# Fitting a helical minibinder to a YqcC family protein

This site posed the problem of covering greasy side chains while satisfying the polar groups among them. On the target, a YqcC family protein from Alteromonas, aromatic and aliphatic residues lay beside charges and loop backbone, and burying a polar group without a partner generally costs energy. All structures and binding outcomes here came from computation, and none was measured.

Target sequence: MYDEILPLLDSLEAQMKHRGLWSNKRPSAAALASTEPFACDSLSFNQWLQFIFIPRFKALILNHRPLPATIAISPAAQVWLADEVAIQKVLTEIDQTVAANASGNIGND

Starting binder, 87 residues: MSKEFRERAEKLGKEAEGGNKKELKKIMVSLIKMLAEKIKETKDPERKEKLKRLMRKLLYVRILGEDESAESYRELIKEVVKELLKQ

Predicted starting complex, target first:
Amino acid sequence: MYDEILPLLDSLEAQMKHRGLWSNKRPSAAALASTEPFACDSLSFNQWLQFIFIPRFKALILNHRPLPATIAISPAAQVWLADEVAIQKVLTEIDQTVAANASGNIGND
Amino acid sequence: MSKEFRERAEKLGKEAEGGNKKELKKIMVSLIKMLAEKIKETKDPERKEKLKRLMRKLLYVRILGEDESAESYRELIKEVVKELLKQ
């Protein structure tokens, strides 16, 4: 599972950079902390992918921690990234890979 | 809004009242999908933005909210269901 997800996260980053959706400017500490766990009020969807989702999943993988067993990033990408077919495809693969490996996960998800 | 959509939102709200965290997480995924459908058909920009904000809250809780209480999950689910049931 981890060896399947990590390349998908790298592909997501590469695709976001290719499409000009990767920011060189980090959000303020207030924006990142203002509504934990609901930082959605202060971040765009692209910022959330770049500064929250990708780093969180990479950290979980590197520390051998369980990944969430059910996520639905692809429906959100259809809303915010409707014109980004390649990015939507990568996010769908992440959703599917996480769901396919959930039966073996012993942690609470 | 269709009768089937309304009944599903109401059913998910009821299921959340008695669900454990695993069941609540599945309800959150279902609600993310329902919000995506509702957003596509919503024309009012203010309502559309409110629906988008709720979808992101669900996503963030699914990714970051592992330590949140079941009651915190239920409160968010209740807020989403209430909004989905509005005309």
């Amino acid at each position: 599972m981890y060896d399947e997800i990590l390349p998908l996260l790298d592909s997501l980053e590469a695709q976001m950079k290719h499409r000009g959706l990767w920011s060189n400017k980090r959000p303020s500490a207030a924006a990142l902390a203002s509504t934990e766990p609901f930082a959605c009020d202060s971040l765009s969807f692209n910022q959330w992918l770049q500064f929250i989702f990708i780093p969180r999943f990479k950290a979980l993988i590197l520390n051998h921690r369980p990944l969430p067993a059910t996520i639905a990033i692809s429906p959100a990408a259809q809303v915010w990234l409707a014109d980004e077919v390649a990015i939507q495809k990568v996010l769908t693969e992440i959703d599917q890979t996480v769901a396919a490996n959930a039966s073996g996960n012993i942690g609470n998800d | 809004m269709s009768k089937e959509f309304r009944e599903r939102a109401e059913k998910l709200g009821k299921e959340a009242e008695g669900g454990n965290k695993k069941e609540l997480k599945k309800i959150m995924v279902s609600l993310i999908k329902m919000l995506a459908e509702k957003i596509k058909e919503t024309k009012d920009p203010e309502r559309k933005e409110k629906l988008k904000r709720l979808m992101r809250k669900l996503l963030y809780v699914r990714i970051l909210g592992e330590d949140e209480s079941a009651e915190s999950y239920r409160e968010l689910i209740k807020e989403v269901v209430k909004e989905l049931l509005k005309q």

The binder met the target mainly through its second and third helices and the loop after them. Each candidate was made from the running best and compared with it.

## The binder's loop

The first candidate changed glutamate 66 to serine, which was predicted to be neutral. The glutamate had sat near a like charge, the target's Asp109, whereas serine only grazed the target's Phe38. Neither removing that apparent repulsion nor gaining other contacts with Phe38 paid off, so the starting design remained the running best.

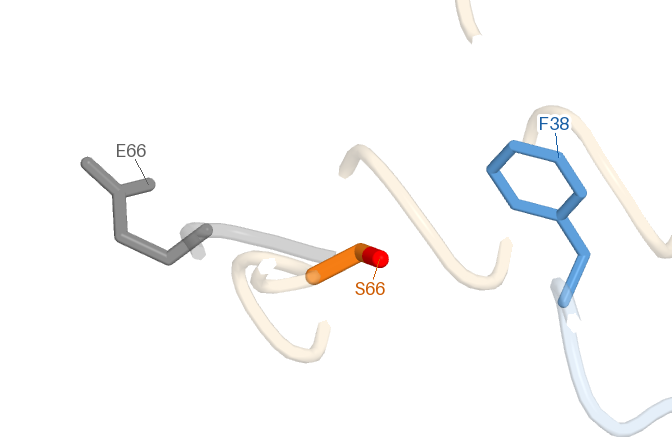
Glutamate 66 to serine near the target's Phe38, with the old binder overlaid on the new pose, the old side chain gray, the new one orange and target residues blue. Here and below, any dashes link polar atoms that lie close in one sampled model; some don't hold up in repeat predictions, and the text doesn't count them.

## Beside the target's Trp80

With lysine 52 to glutamate, in the third helix, predicted affinity increased. Lysine had rested against the target's Val79 and Trp80. Glutamate kept the Trp80 contact and added a hydrogen bond to it, while the binder's Lys40 settled against the target's Gln78 and Val79. A carboxylate can accept a hydrogen bond from an indole NH, which lysine cannot, although removing the positive charge may also have mattered. This became the running best.

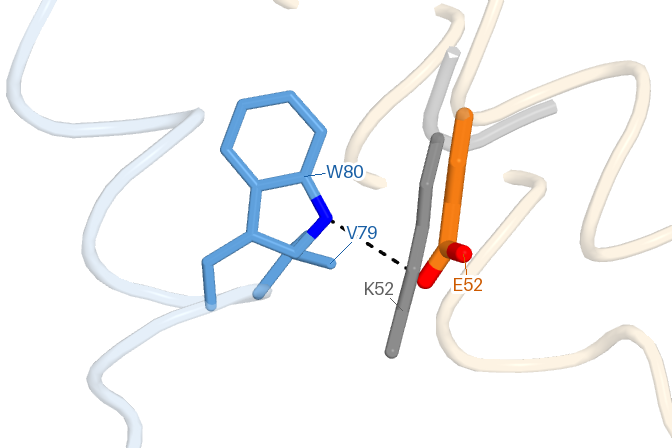
Lysine 52 to glutamate beside the target's Val79 and Trp80.

Changing that glutamate 52 to arginine made the binder far less likely to bind, by the model. Arginine lay against Val79 and Trp80 much as lysine had, without the hydrogen bond, and Lys40 lost its new packing. Both basic residues had now fared worse than glutamate, suggesting that a long, positive side chain suited this spot poorly. Glu52 stayed.

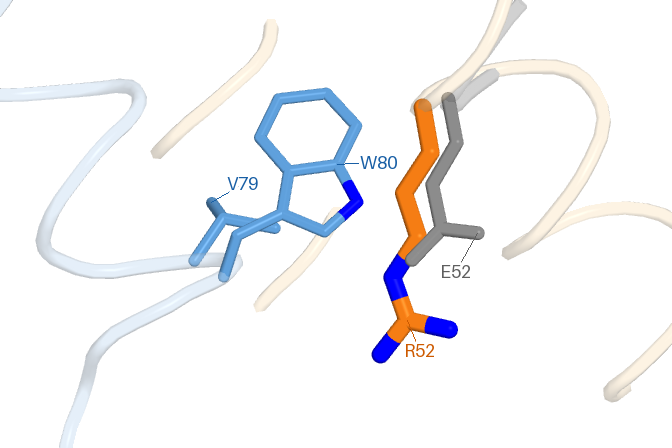
Glutamate 52 to arginine beside the target's Val79 and Trp80.

## The aromatic patch and the neighboring target loop

Lysine 40 to alanine and isoleucine 63 to glutamine were together predicted to be neutral. Alanine gave up the hydrogen bond to the target's Gln78 and the associated packing. Isoleucine had touched the target's Trp48, Phe53, Phe57 and Ile71; glutamine retained only Trp48, while its backbone hydrogen-bonded to the target's Arg56. New contacts from the binder's Leu59 and Tyr60 may have compensated. Neither substitution was kept.

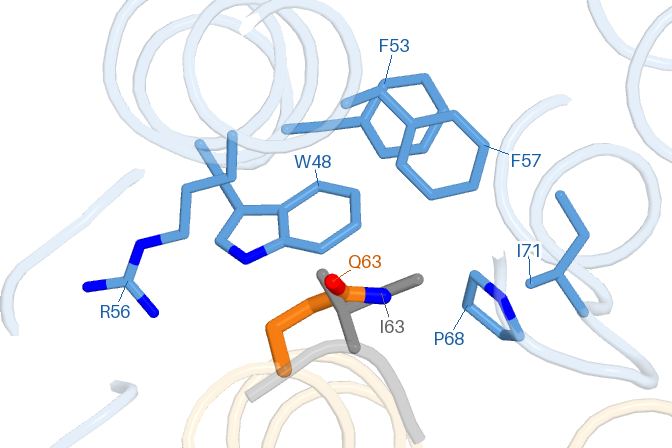
Isoleucine 63 to glutamine among the target's Trp48, Phe53, Arg56, Phe57 and Ile71.

Predicted affinity was essentially unchanged by leucine 64 to asparagine, also in the third helix. The binder traded nonpolar contact with the target's Ile52 for packing and a hydrogen bond with the target's Arg56, and its Tyr60 shifted from Trp48 to Ile52. The position apparently accepted either chemistry, and leucine stayed.

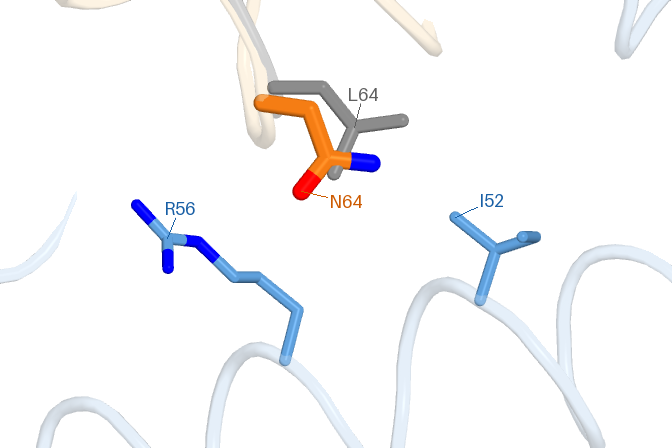
Leucine 64 to asparagine near the target's Ile52 and Arg56.

Arginine 62 to glutamine was predicted to be beneficial. Arginine had hydrogen-bonded to the backbone of Thr70 in a target loop. Glutamine instead bonded to the backbone of Ala72 and lay against Ile71, while the binder's Ile32 gained contact with the target's Pro75. A shorter, neutral amide plausibly satisfied this backbone without the cost of partly burying a charge. The candidate became the running best.

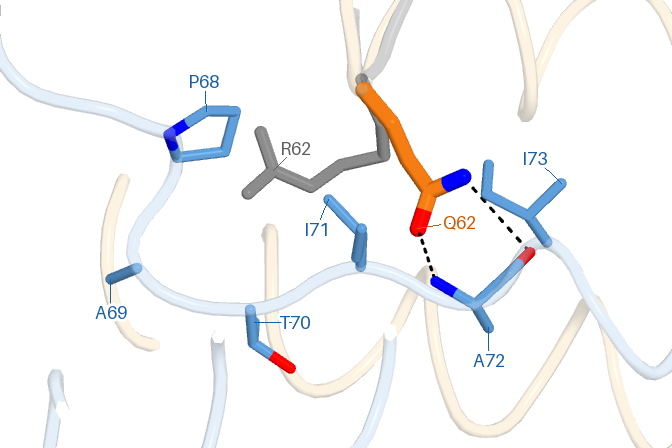
Arginine 62 to glutamine along the target's Thr70, Ile71 and Ala72.

## Where the binder's two helices met the target

Alanine 36 to lysine, in the second helix, left the binder about as likely to bind, by the model. Alanine had touched only the target's Pro75. Lysine also reached Val79 and hydrogen-bonded to Gln78, but the binder's Lys40 lost Val79, so the neighbors may have been competing for the same surface. Alanine was retained.

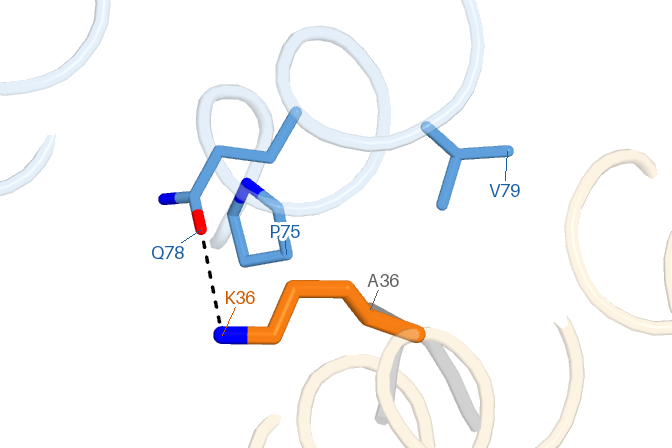
Alanine 36 to lysine near the target's Pro75, Gln78 and Val79.

Predicted affinity decreased sharply when glutamine 62 to valine was combined with isoleucine 63 to tryptophan. Valine, whose side chain cannot hydrogen-bond, lost steady contact with the target loop. Tryptophan still touched the aromatic patch and reached the target's Pro68 and Ile71, but the binder's Ile32 and Leu59 lost contact with Pro75 and Ala76, respectively. The missing bond, the added bulk or both could have been responsible. The pair was discarded.

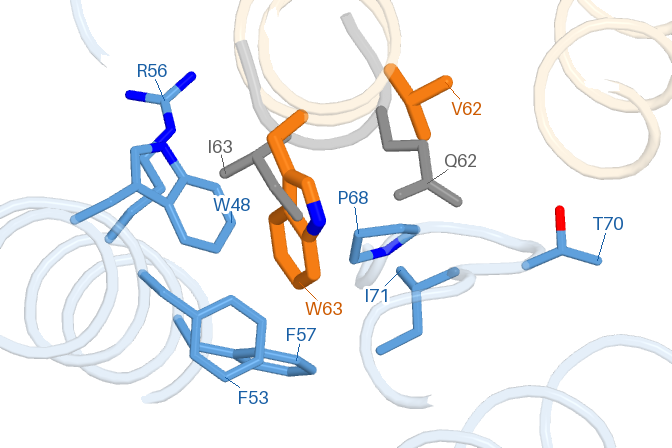
Glutamine 62 to valine and isoleucine 63 to tryptophan near the target's Trp48, Phe53, Phe57, Pro68 and Ile71.

Leucine 59 to phenylalanine was predicted to be strongly deleterious. From the middle of the third helix, leucine had nestled among the target's Phe45, Trp48, Ile73, Ala76 and Trp80. Phenylalanine kept all of these except Trp80, and the binder's Glu52 lost its hydrogen bond to that residue too. The larger, flat ring probably fitted the pocket poorly and disturbed its surroundings, so leucine stayed.

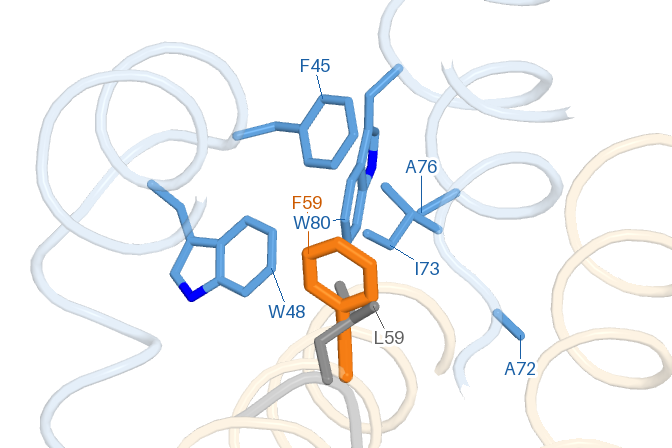
Leucine 59 to phenylalanine among the target's Phe45, Trp48, Ile73, Ala76 and Trp80.

Pairing lysine 26 to asparagine with glutamate 52 to glutamine had little effect on predicted affinity. Binder position 26 only brushed the target's Thr70 with either residue. Glutamine still leaned on Trp80 but made no hydrogen bond to it. This suggested that the bond was dispensable, and that avoiding a basic residue at position 52 mattered more. The running best stood.

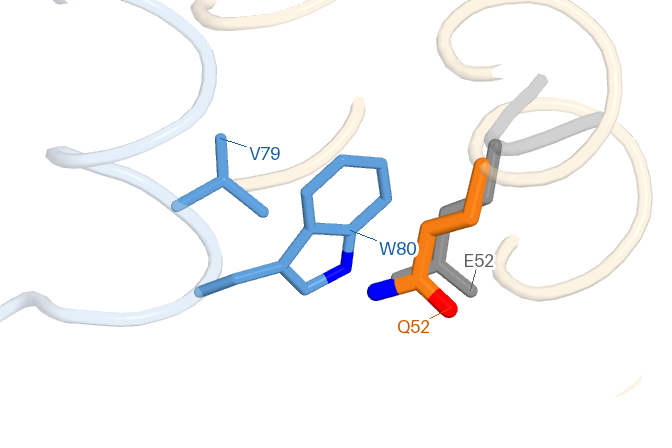
Glutamate 52 to glutamine beside the target's Val79 and Trp80.

The candidate carrying alanine 36 to tryptophan was much less likely to bind, by the model. The indole touched the target's Gln78 as well as Pro75, but the binder's Lys40 lost Val79 and Glu52 lost its bond to Trp80. Similar losses had been tolerated separately, so the contacts did not fully explain the drop. Since flexible lysine had been accepted here, rigid bulk was the likely problem. Alanine stayed.

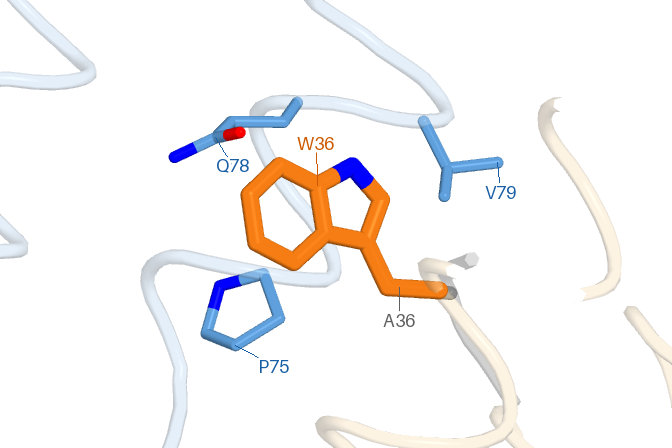
Alanine 36 to tryptophan near the target's Pro75, Gln78 and Val79.

## The target's backbone around Cys40

Predicted affinity increased with arginine 56 to lysine plus glutamate 68 to tyrosine. In the binder's third helix, lysine preserved arginine's packing against the target's Cys40 and Trp80 and hydrogen-bonded to the backbone of Leu43, a bond arginine had made in the starting design but since lost. In the binder's loop, glutamate had lacked a steady partner, whereas tyrosine bonded to the backbone of the target's Thr35. Either new bond could have helped, and neither substitution was tested alone. Both entered the running best.

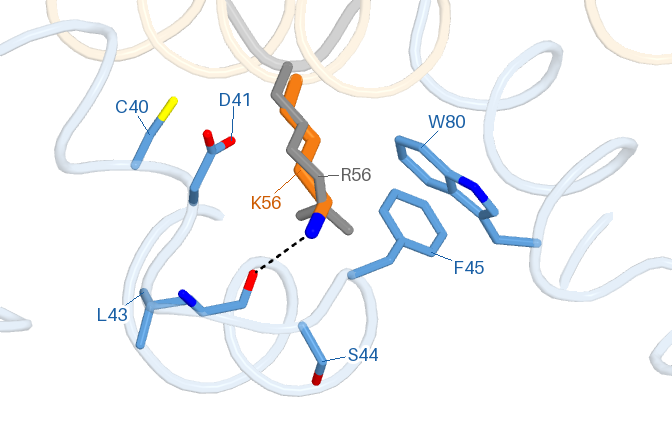
Arginine 56 to lysine near the target's Cys40, Leu43 and Trp80.

## Along the binder's second helix

Lysine 11 to arginine with isoleucine 32 to valine was predicted to be neutral. Position 11, in the binder's first helix, had no steady target contact either way. Valine covered the target's Ala72 and Pro75 as isoleucine had, so the smaller branched side chain seemed sufficient. The salt bridge from the binder's Arg53 to the target's Asp41 disappeared without evident cost. Neither substitution was carried forward.

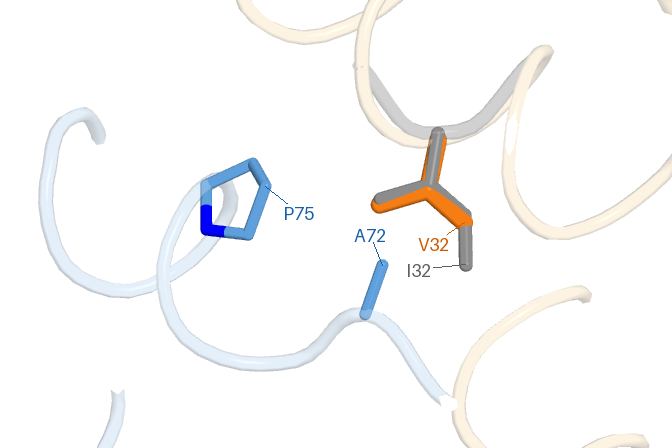
Isoleucine 32 to valine against the target's Ala72 and Pro75.

After lysine 40 to isoleucine, predicted affinity held steady. Isoleucine kept contact with the target's Val79 but gave up the packing and hydrogen bond at Gln78. As the earlier alanine had hinted, that bond seemed to contribute little, perhaps because water competed for it. Lysine remained.

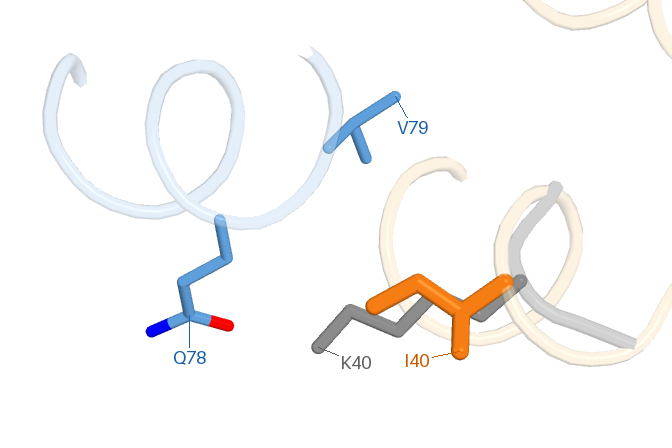
Lysine 40 to isoleucine beside the target's Gln78 and Val79.

## Along the binder's third helix

Lysine 57 to arginine together with leucine 64 to phenylalanine was predicted to be deleterious. Arginine left the target's Cys40 for Phe38 and a salt bridge with Asp41. Phenylalanine left the target's Ile52, kept Arg56, and reached Phe53, Phe57 and Leu60. However, the binder's Leu59 lost Trp80 and its Ile32 lost Ala72. The new contacts may have come at the expense of the central fit, though neither substitution could be blamed alone. Both were dropped.

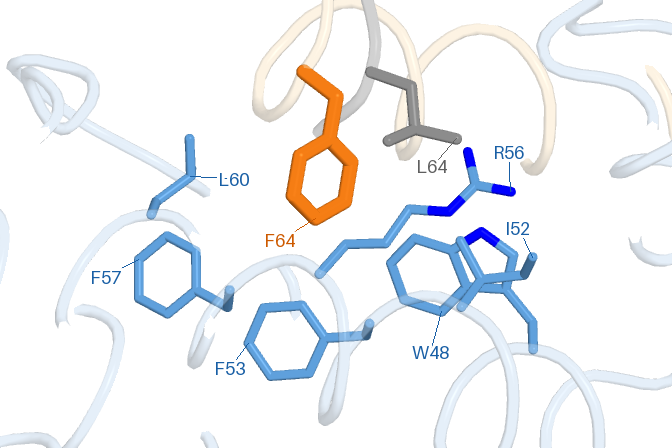
Leucine 64 to phenylalanine near the target's Ile52, Phe53, Arg56, Phe57 and Leu60.

Methionine 55 to leucine made the binder neither more nor less likely to bind, by the model. Methionine had spanned the target's Ala76, Val79 and Trp80, and the shorter leucine missed Val79. The binder's Lys40 also lost packing, and Leu59 lost Trp80, so that contact alone probably did not explain the earlier decreases. Methionine was kept.

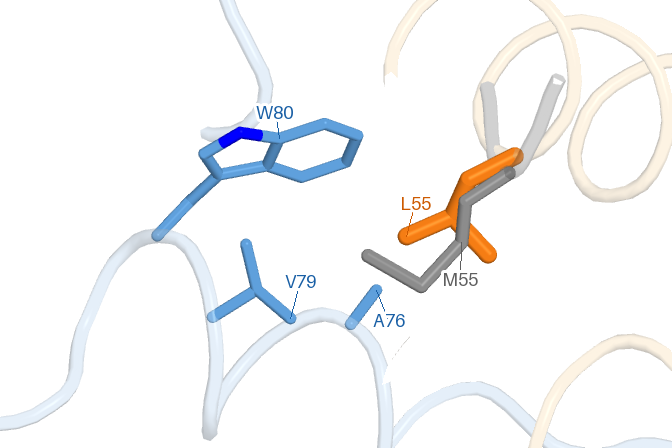
Methionine 55 to leucine against the target's Ala76, Val79 and Trp80.

## The assembled interface

The overall best carried lysine 52 to glutamate, arginine 56 to lysine, arginine 62 to glutamine and glutamate 68 to tyrosine. Its predicted affinity was far higher than that of the starting design, and its interface was modelled with confidence.

Final binder: MSKEFRERAEKLGKEAEGGNKKELKKIMVSLIKMLAEKIKETKDPERKEKLERLMKKLLYVQILGEDYSAESYRELIKEVVKELLKQ

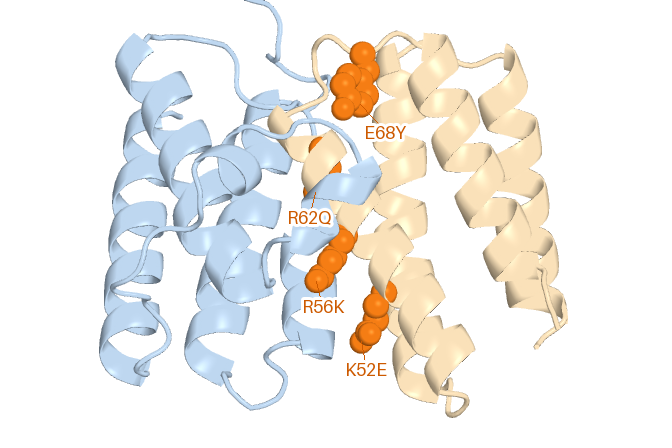
The final complex, with the target pale blue, the binder pale orange and side chains that differ from the start as orange spheres.

## What this target wanted from a binder

The predictions favored a nonpolar core of modest size. The binder's Leu59 filled the pocket between the target's Trp48 and Trp80, supported by Met55, Tyr60 and Ile63, while Val29, Ile32, Ala36 and Ile39 covered the target from Thr70 to Val79.

Around that core, they favored glutamate, or apparently glutamine, at binder position 52, and glutamine at 62 to bond with the target's loop backbone. Lys56 and Tyr68, which also bonded to target backbone, were favored as a pair. Binder positions 40, 64 and 66 appeared more permissive.

The substitutions to avoid, by the model, were a basic residue at binder position 52, phenylalanine at 59 and tryptophan at 36, along with the pairings of Val62 with Trp63 and Arg57 with Phe64. Larger aromatic rings often reached more of the target, but the predictions favored side chains that fitted without unsettling their neighbors.